A loop phenylalanine, together with a tryptophan on a nearby strand, marks the site that a nanobody is designed to engage on a DUF6984 domain-containing protein from unclassified Bacteroidota. All structures and binding effects described here come from computation, not experiment.

Target sequence: MRKLYQKEKLLINCILEGKSHEYDIENLYVSEMNDGGMGSLYFIMEDKDEHYRKMGRMIVEKQFLDTDNVPILVSLNVDEDGYLFELDIWRADFGIILEYPTC

Starting nanobody: QVQLQESGGGSVQAGGSLRLSCVASGSTSSINLTDWYRQAPGKQRELVAGILSNGYIFYGDFVKGRFTISRDNAKNTVYLQMDSLKPEDTAVYYCAAKYRFSGGGYKQYWGHGTQVTVSS

Numbering is sequential along each chain and follows no antibody scheme. In the starting design, the first running best, CDR1 rests on target Trp90 and Ala92, while CDR2 covers target Gln63, Pro71 and Leu73. CDR3 gathers around target Phe94, and its Arg100 forms salt bridges with target Asp35 and Asp88.

Taken alone, the Tyr56Leu variant is predicted to bind about as tightly as the running best, and it is not kept. Leucine leans on target Gln63 as the CDR2 tyrosine does, suggesting that this contact needs no aromatic ring.

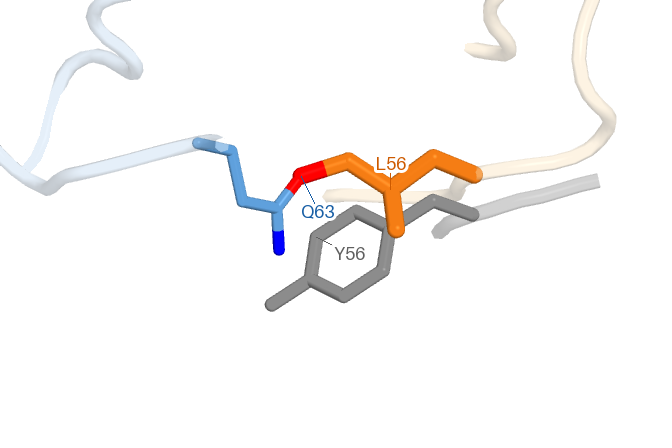
Tyr56Leu beside target Gln63, with the old side chain gray, the new one orange and the target blue. Only one of the repeated predictions is pictured each time, with dashes for its possible hydrogen bonds; the description keeps to bonds found in a majority of the models.

Grafting Tyr56Arg onto the running best greatly loosens its predicted grip. The nanobody can no longer be placed reliably, so the arginine's contacts are unknown. Since leucine is tolerated, a charge may be unwelcome where tyrosine meets target Gln63.

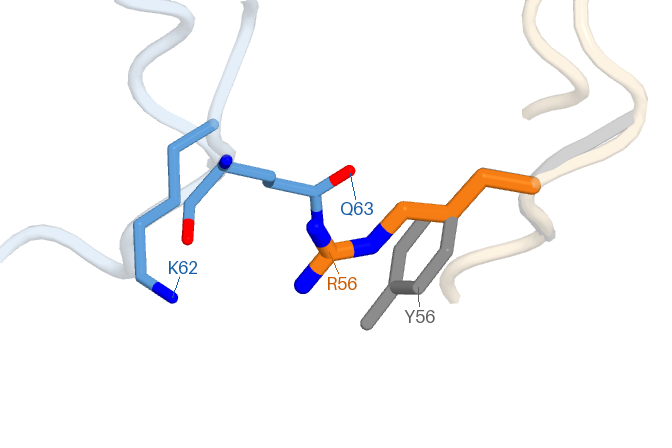
Tyr56Arg superimposed on the earlier complex, with target Lys62 and Gln63.

Against the target, Leu33Tyr+Tyr56Leu+Lys98Ser makes for a far worse predicted binder, with no dependable binding geometry. Beforehand, binder Leu33 touches target Trp90 and Ala92, while Lys98 hydrogen-bonds to the target Ala92 backbone and lies against Phe94. Tyr56Leu is neutral alone, so crowding at 33 or the shortened side chain at 98 may be responsible.

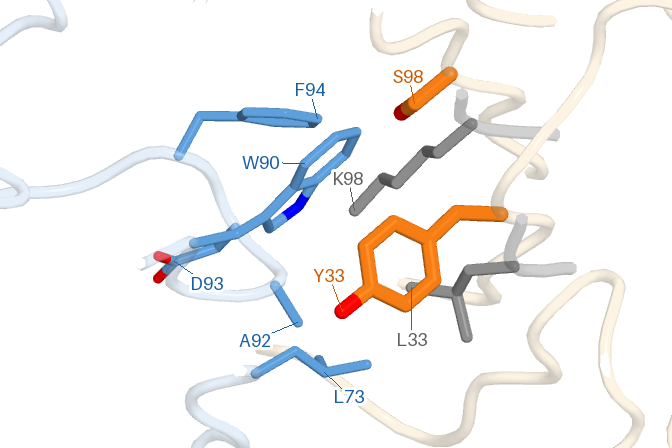
Leu33Tyr and Lys98Ser with target Leu73, Trp90, Ala92, Asp93 and Phe94.

The expected effect of Leu52Glu on affinity is strongly detrimental. The CDR2 leucine sits against target Leu73, whereas the variant yields no trustworthy arrangement. A carboxylate probably pays dearly for shedding water beside this nonpolar surface.

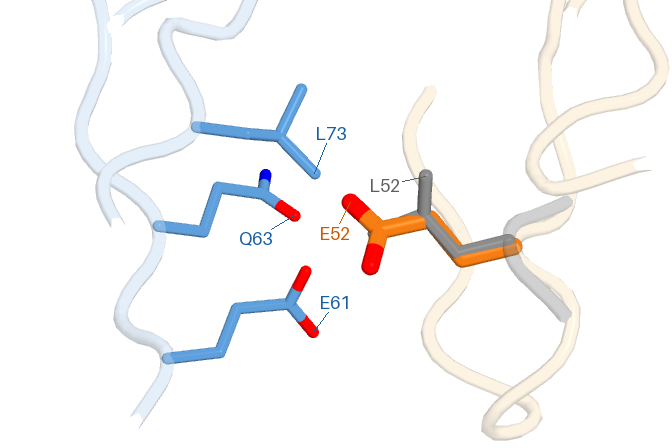
Leu52Glu superimposed on the earlier complex, with target Glu61, Gln63 and Leu73.

The Gly103Ser+Tyr106His+Lys107Arg variant is predicted to bind less tightly than the running best. In CDR3, the backbone hydrogen bond from position 103 moves from target Glu86 to Tyr42. His106 retains contact with target Phe94 and adds hydrogen bonds to Asp88 and Trp90, while position 107 stays peripheral. Binder Arg100, however, loses its links to target Asp35, Ser40 and the Ile89 backbone, which may outweigh the gains.

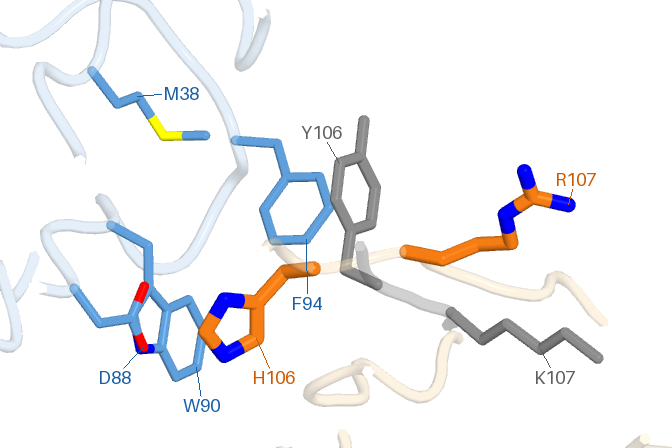
Tyr106His and Lys107Arg with target Met38, Asp88, Trp90 and Phe94.

Grafting Tyr106Arg onto the running best improves its predicted grip, and the change is carried forward. Where tyrosine only lies against target Phe94, arginine also reaches Trp90, forms a salt bridge with Asp88 and hydrogen-bonds to the Ile89 backbone. Binder Gly103 gains a backbone hydrogen bond to target Tyr42. Binder Arg100 loses the same links as in the preceding variant, but a full positive charge near this acidic patch plausibly compensates.

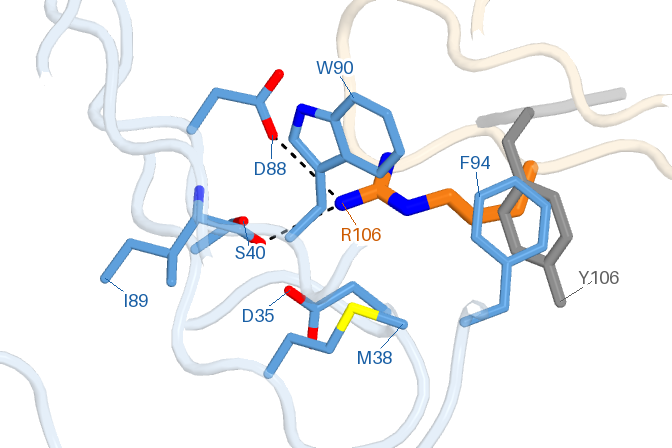
Tyr106Arg with target Asp35, Asp88, Ile89, Trp90 and Phe94.

Gly104Met makes for a worse predicted binder. The CDR3 glycine grazes target Met33 and Asp35, whereas methionine finds no lasting partner, and the bond from binder Gly103 to target Tyr42 disappears. The loop may rely on glycine's backbone flexibility.

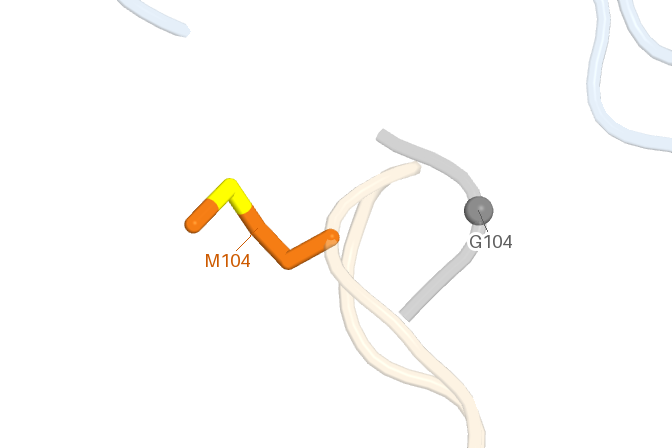
Gly104Met with the old binder superimposed on the new complex and no target residue near enough to draw.

The computed effect of Phe58Tyr+Tyr99Leu+Lys107Phe on affinity is detrimental. In CDR2, position 58 keeps target Pro71 and Ala92 but gives up Val70, and binder Leu52 parts from Pro71. CDR3 positions 99 and 107 still only brush target Phe94. Weaker nonpolar packing in CDR2 is a possible cause, although no change is isolated.

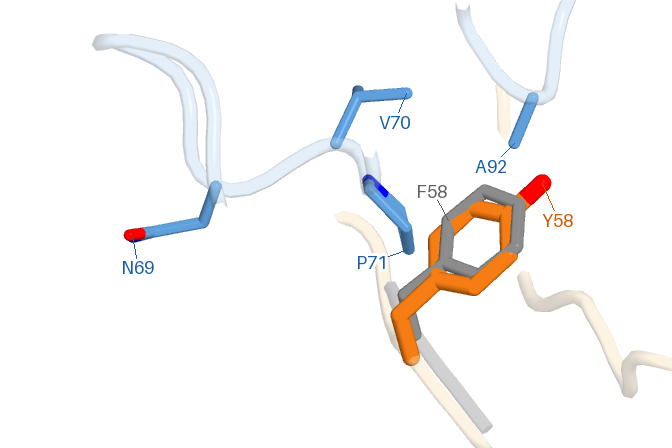
Phe58Tyr with target Asn69, Val70, Pro71 and Ala92.

The Leu33Ile+Tyr56Trp+Tyr99His variant is expected to bind about as tightly as the running best, and it is set aside. Ile33 adds target Trp90 to its Ala92 contact. Trp56 keeps target Gln63 but loses Leu65 and Pro71, which tyrosine now reaches in the running best, and position 99 remains marginal. Binder Arg100 recovers its lost links as Arg106 releases target Asp88 and Ile89, so gains and losses seem to cancel.

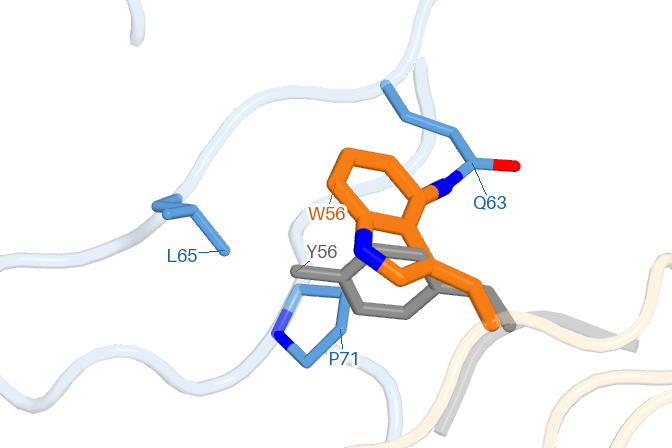
Tyr56Trp with target Gln63, Leu65 and Pro71.

Grafting Tyr56Phe onto the running best leaves its modelled grip essentially unchanged, and tyrosine stays. Both rings cover target Gln63, Leu65 and Pro71, so the hydroxyl appears dispensable.

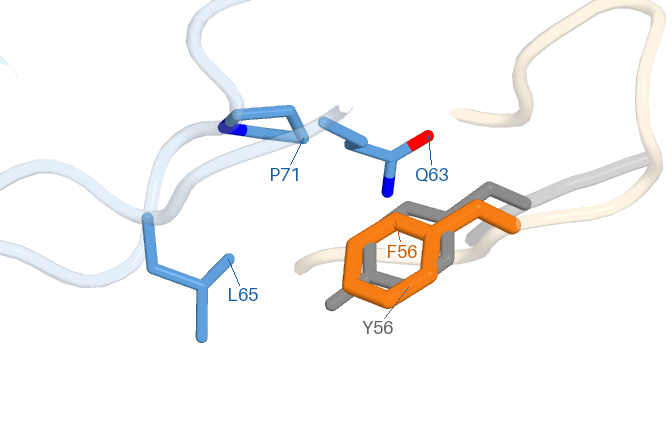
Tyr56Phe with target Gln63, Leu65 and Pro71.

Against the target, Tyr99Gln+Arg106Tyr+Lys107Leu makes for a worse predicted binder. The restored Tyr106 keeps target Phe94 but forfeits Asp88, Ile89 and Trp90, although binder Arg100 regains hydrogen bonds to target Ser40 and Ile89. Positions 99 and 107 have little target contact before or after. Loss of arginine is the likeliest cause, given its earlier benefit alone.

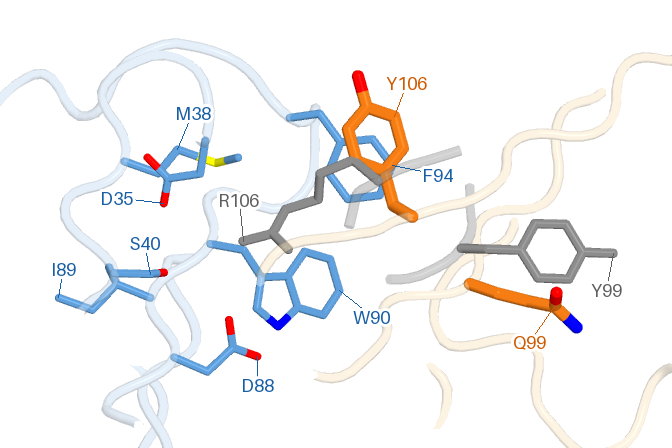
Arg106Tyr and Tyr99Gln with target Ser40, Asp88, Ile89, Trp90 and Phe94.

The predicted effect of Leu33Thr+Lys107Asp+Gln108Glu on affinity is strongly beneficial, and this variant becomes the running best. In CDR1, Thr33 preserves leucine's contact with target Ala92 and adds a hydrogen bond to its backbone. As before, position 107 skims target Phe94 and position 108 rests against it. Elsewhere, framework Tyr37 bonds to the target Asp93 backbone, binder Leu52 reaches target Ala92, and Arg100 regains its salt bridge with target Asp35, while Arg106 lets go of target Asp88 and Ile89. A smaller, polar residue at 33 may seat the target loop more closely, but the acidic changes could also contribute.

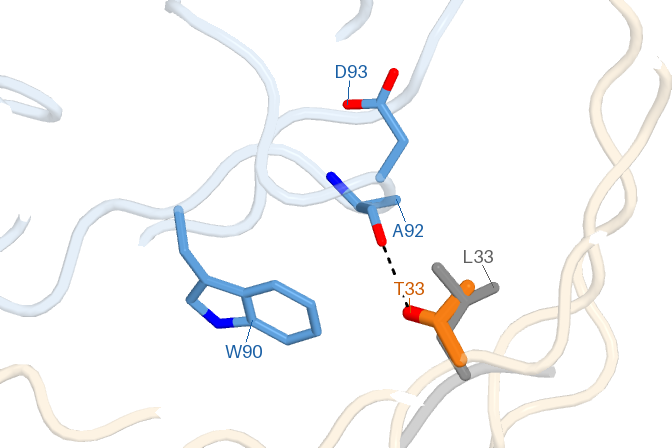
Leu33Thr with target Trp90, Ala92 and Asp93.

The Thr33Leu+Tyr99Ser+Arg106Tyr variant is predicted to bind far less tightly than the running best. Position 33 loses its hydrogen bond to target Ala92. Arg106, which by now touches target Met38 and bonds to the Phe94 backbone, gives way to a tyrosine that merely abuts Phe94, while position 99 stays peripheral. Binder Tyr37, Leu52 and Phe58 also lose target Asp93, Ala92 and Val70, respectively. Binder Asp107 and Glu108 are still present, so they seem insufficient to sustain the gain.

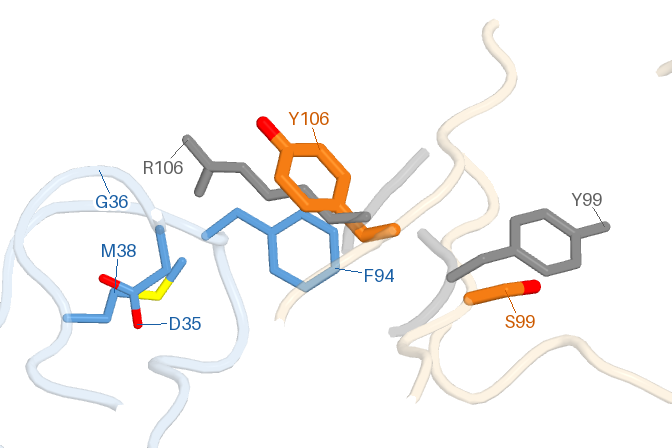
Arg106Tyr and Tyr99Ser with target Asp35, Gly36, Met38 and Phe94.

Grafting Tyr59His onto the running best leaves its predicted grip about the same, and the change is not adopted. This CDR2 tyrosine has no persistent partner and histidine only grazes target Asp68, consistent with a position at the rim.

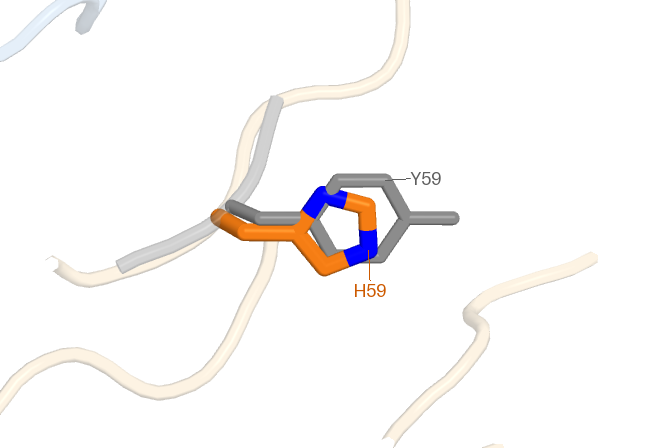
Tyr59His, with no target residue near enough to draw.

Asp35Tyr+Ser102His+Arg106Phe makes for a far worse predicted binder. The binder's own Asp35, in CDR1, scarcely meets the target, whereas tyrosine bonds to the target Ala92 backbone and contacts Ala92, Asp93 and Phe94. His102 keeps serine's target partners, Met55 and Glu86. Phe106, however, lacks arginine's contact with target Met38 and its bond to the Phe94 backbone. Binder Thr33 also loses its packing against target Ala92, and Lys98 its hold on target Asp93. The new contacts may come at the cost of more useful ones, though no single change can be blamed.

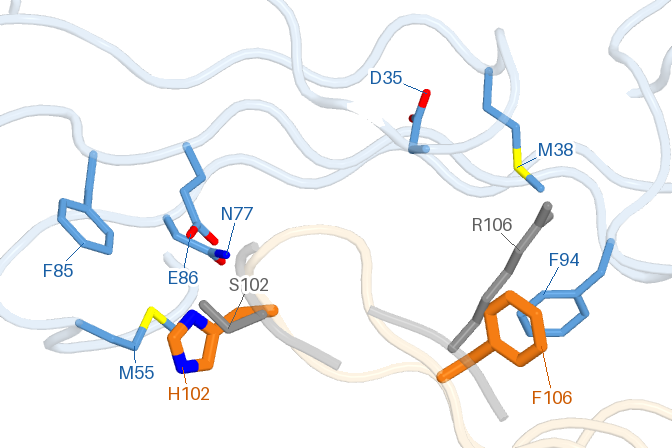
Ser102His and Arg106Phe with target Met38, Met55, Glu86 and Phe94.

No appreciable effect on affinity is expected from Ser102Leu, and the running best stands. Leucine maintains this CDR3 position's contact with target Met55 but drops the hydrogen bond to Glu86. The bonds from binder Gly103 to target Tyr42 and from Arg106 to target Phe94 also vanish. The contacts do not explain why these losses are tolerated.

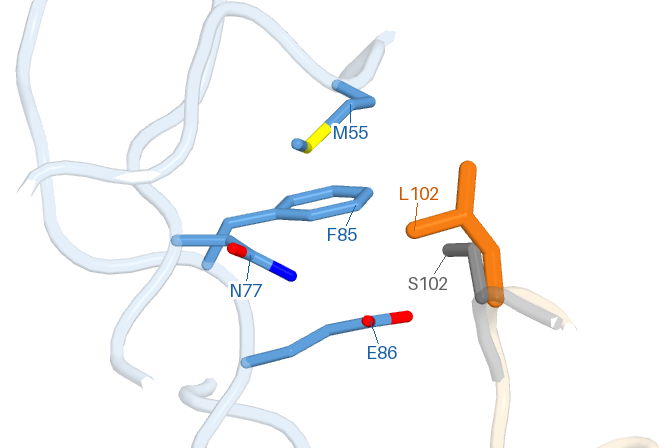
Ser102Leu with target Met55, Asn77, Phe85 and Glu86.

The best design overall carries Leu33Thr+Tyr106Arg+Lys107Asp+Gln108Glu. It is predicted to bind far better than the starting nanobody, and its interface is modelled with confidence.

Final sequence: QVQLQESGGGSVQAGGSLRLSCVASGSTSSINTTDWYRQAPGKQRELVAGILSNGYIFYGDFVKGRFTISRDNAKNTVYLQMDSLKPEDTAVYYCAAKYRFSGGGRDEYWGHGTQVTVSS

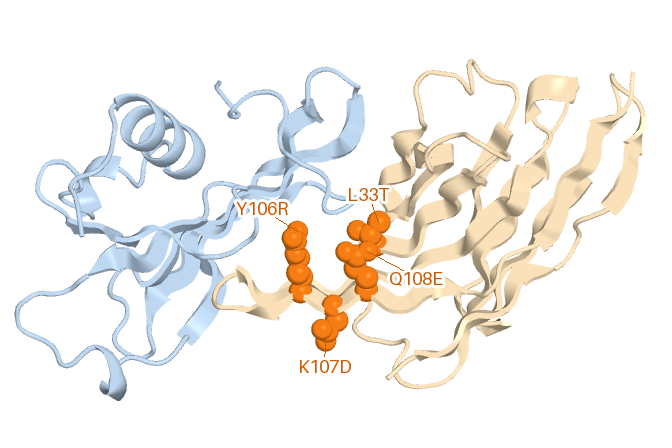
The final complex, with the target pale blue, the binder pale orange and the side chains that differ from the start as orange spheres.

The predictions favor a binder that meets the target's acidic patch with positive charge and the backbone of its Ala92 to Phe94 loop with hydrogen bonds. Binder Arg100 pairs with target Asp35 and Asp88 and lies against Trp90 and Phe94, while binder Thr33, Tyr37, Lys98 and Arg106 bond to the loop backbone. Arginine at 106 is supported by a single change, whereas Thr33, Asp107 and Glu108 are supported only as a group. In CDR2, nonpolar Leu52 and Phe58 cover target Val70, Pro71 and Leu73, and position 56 accepts leucine or an aromatic ring. Binder positions 59 and 102 show some latitude.

The predictions disfavor glutamate at binder position 52, arginine at 56 and methionine in place of Gly104. With less certainty, because the changes come in combinations, they also disfavor tyrosine at 33 or 35 and a shortened side chain at 98.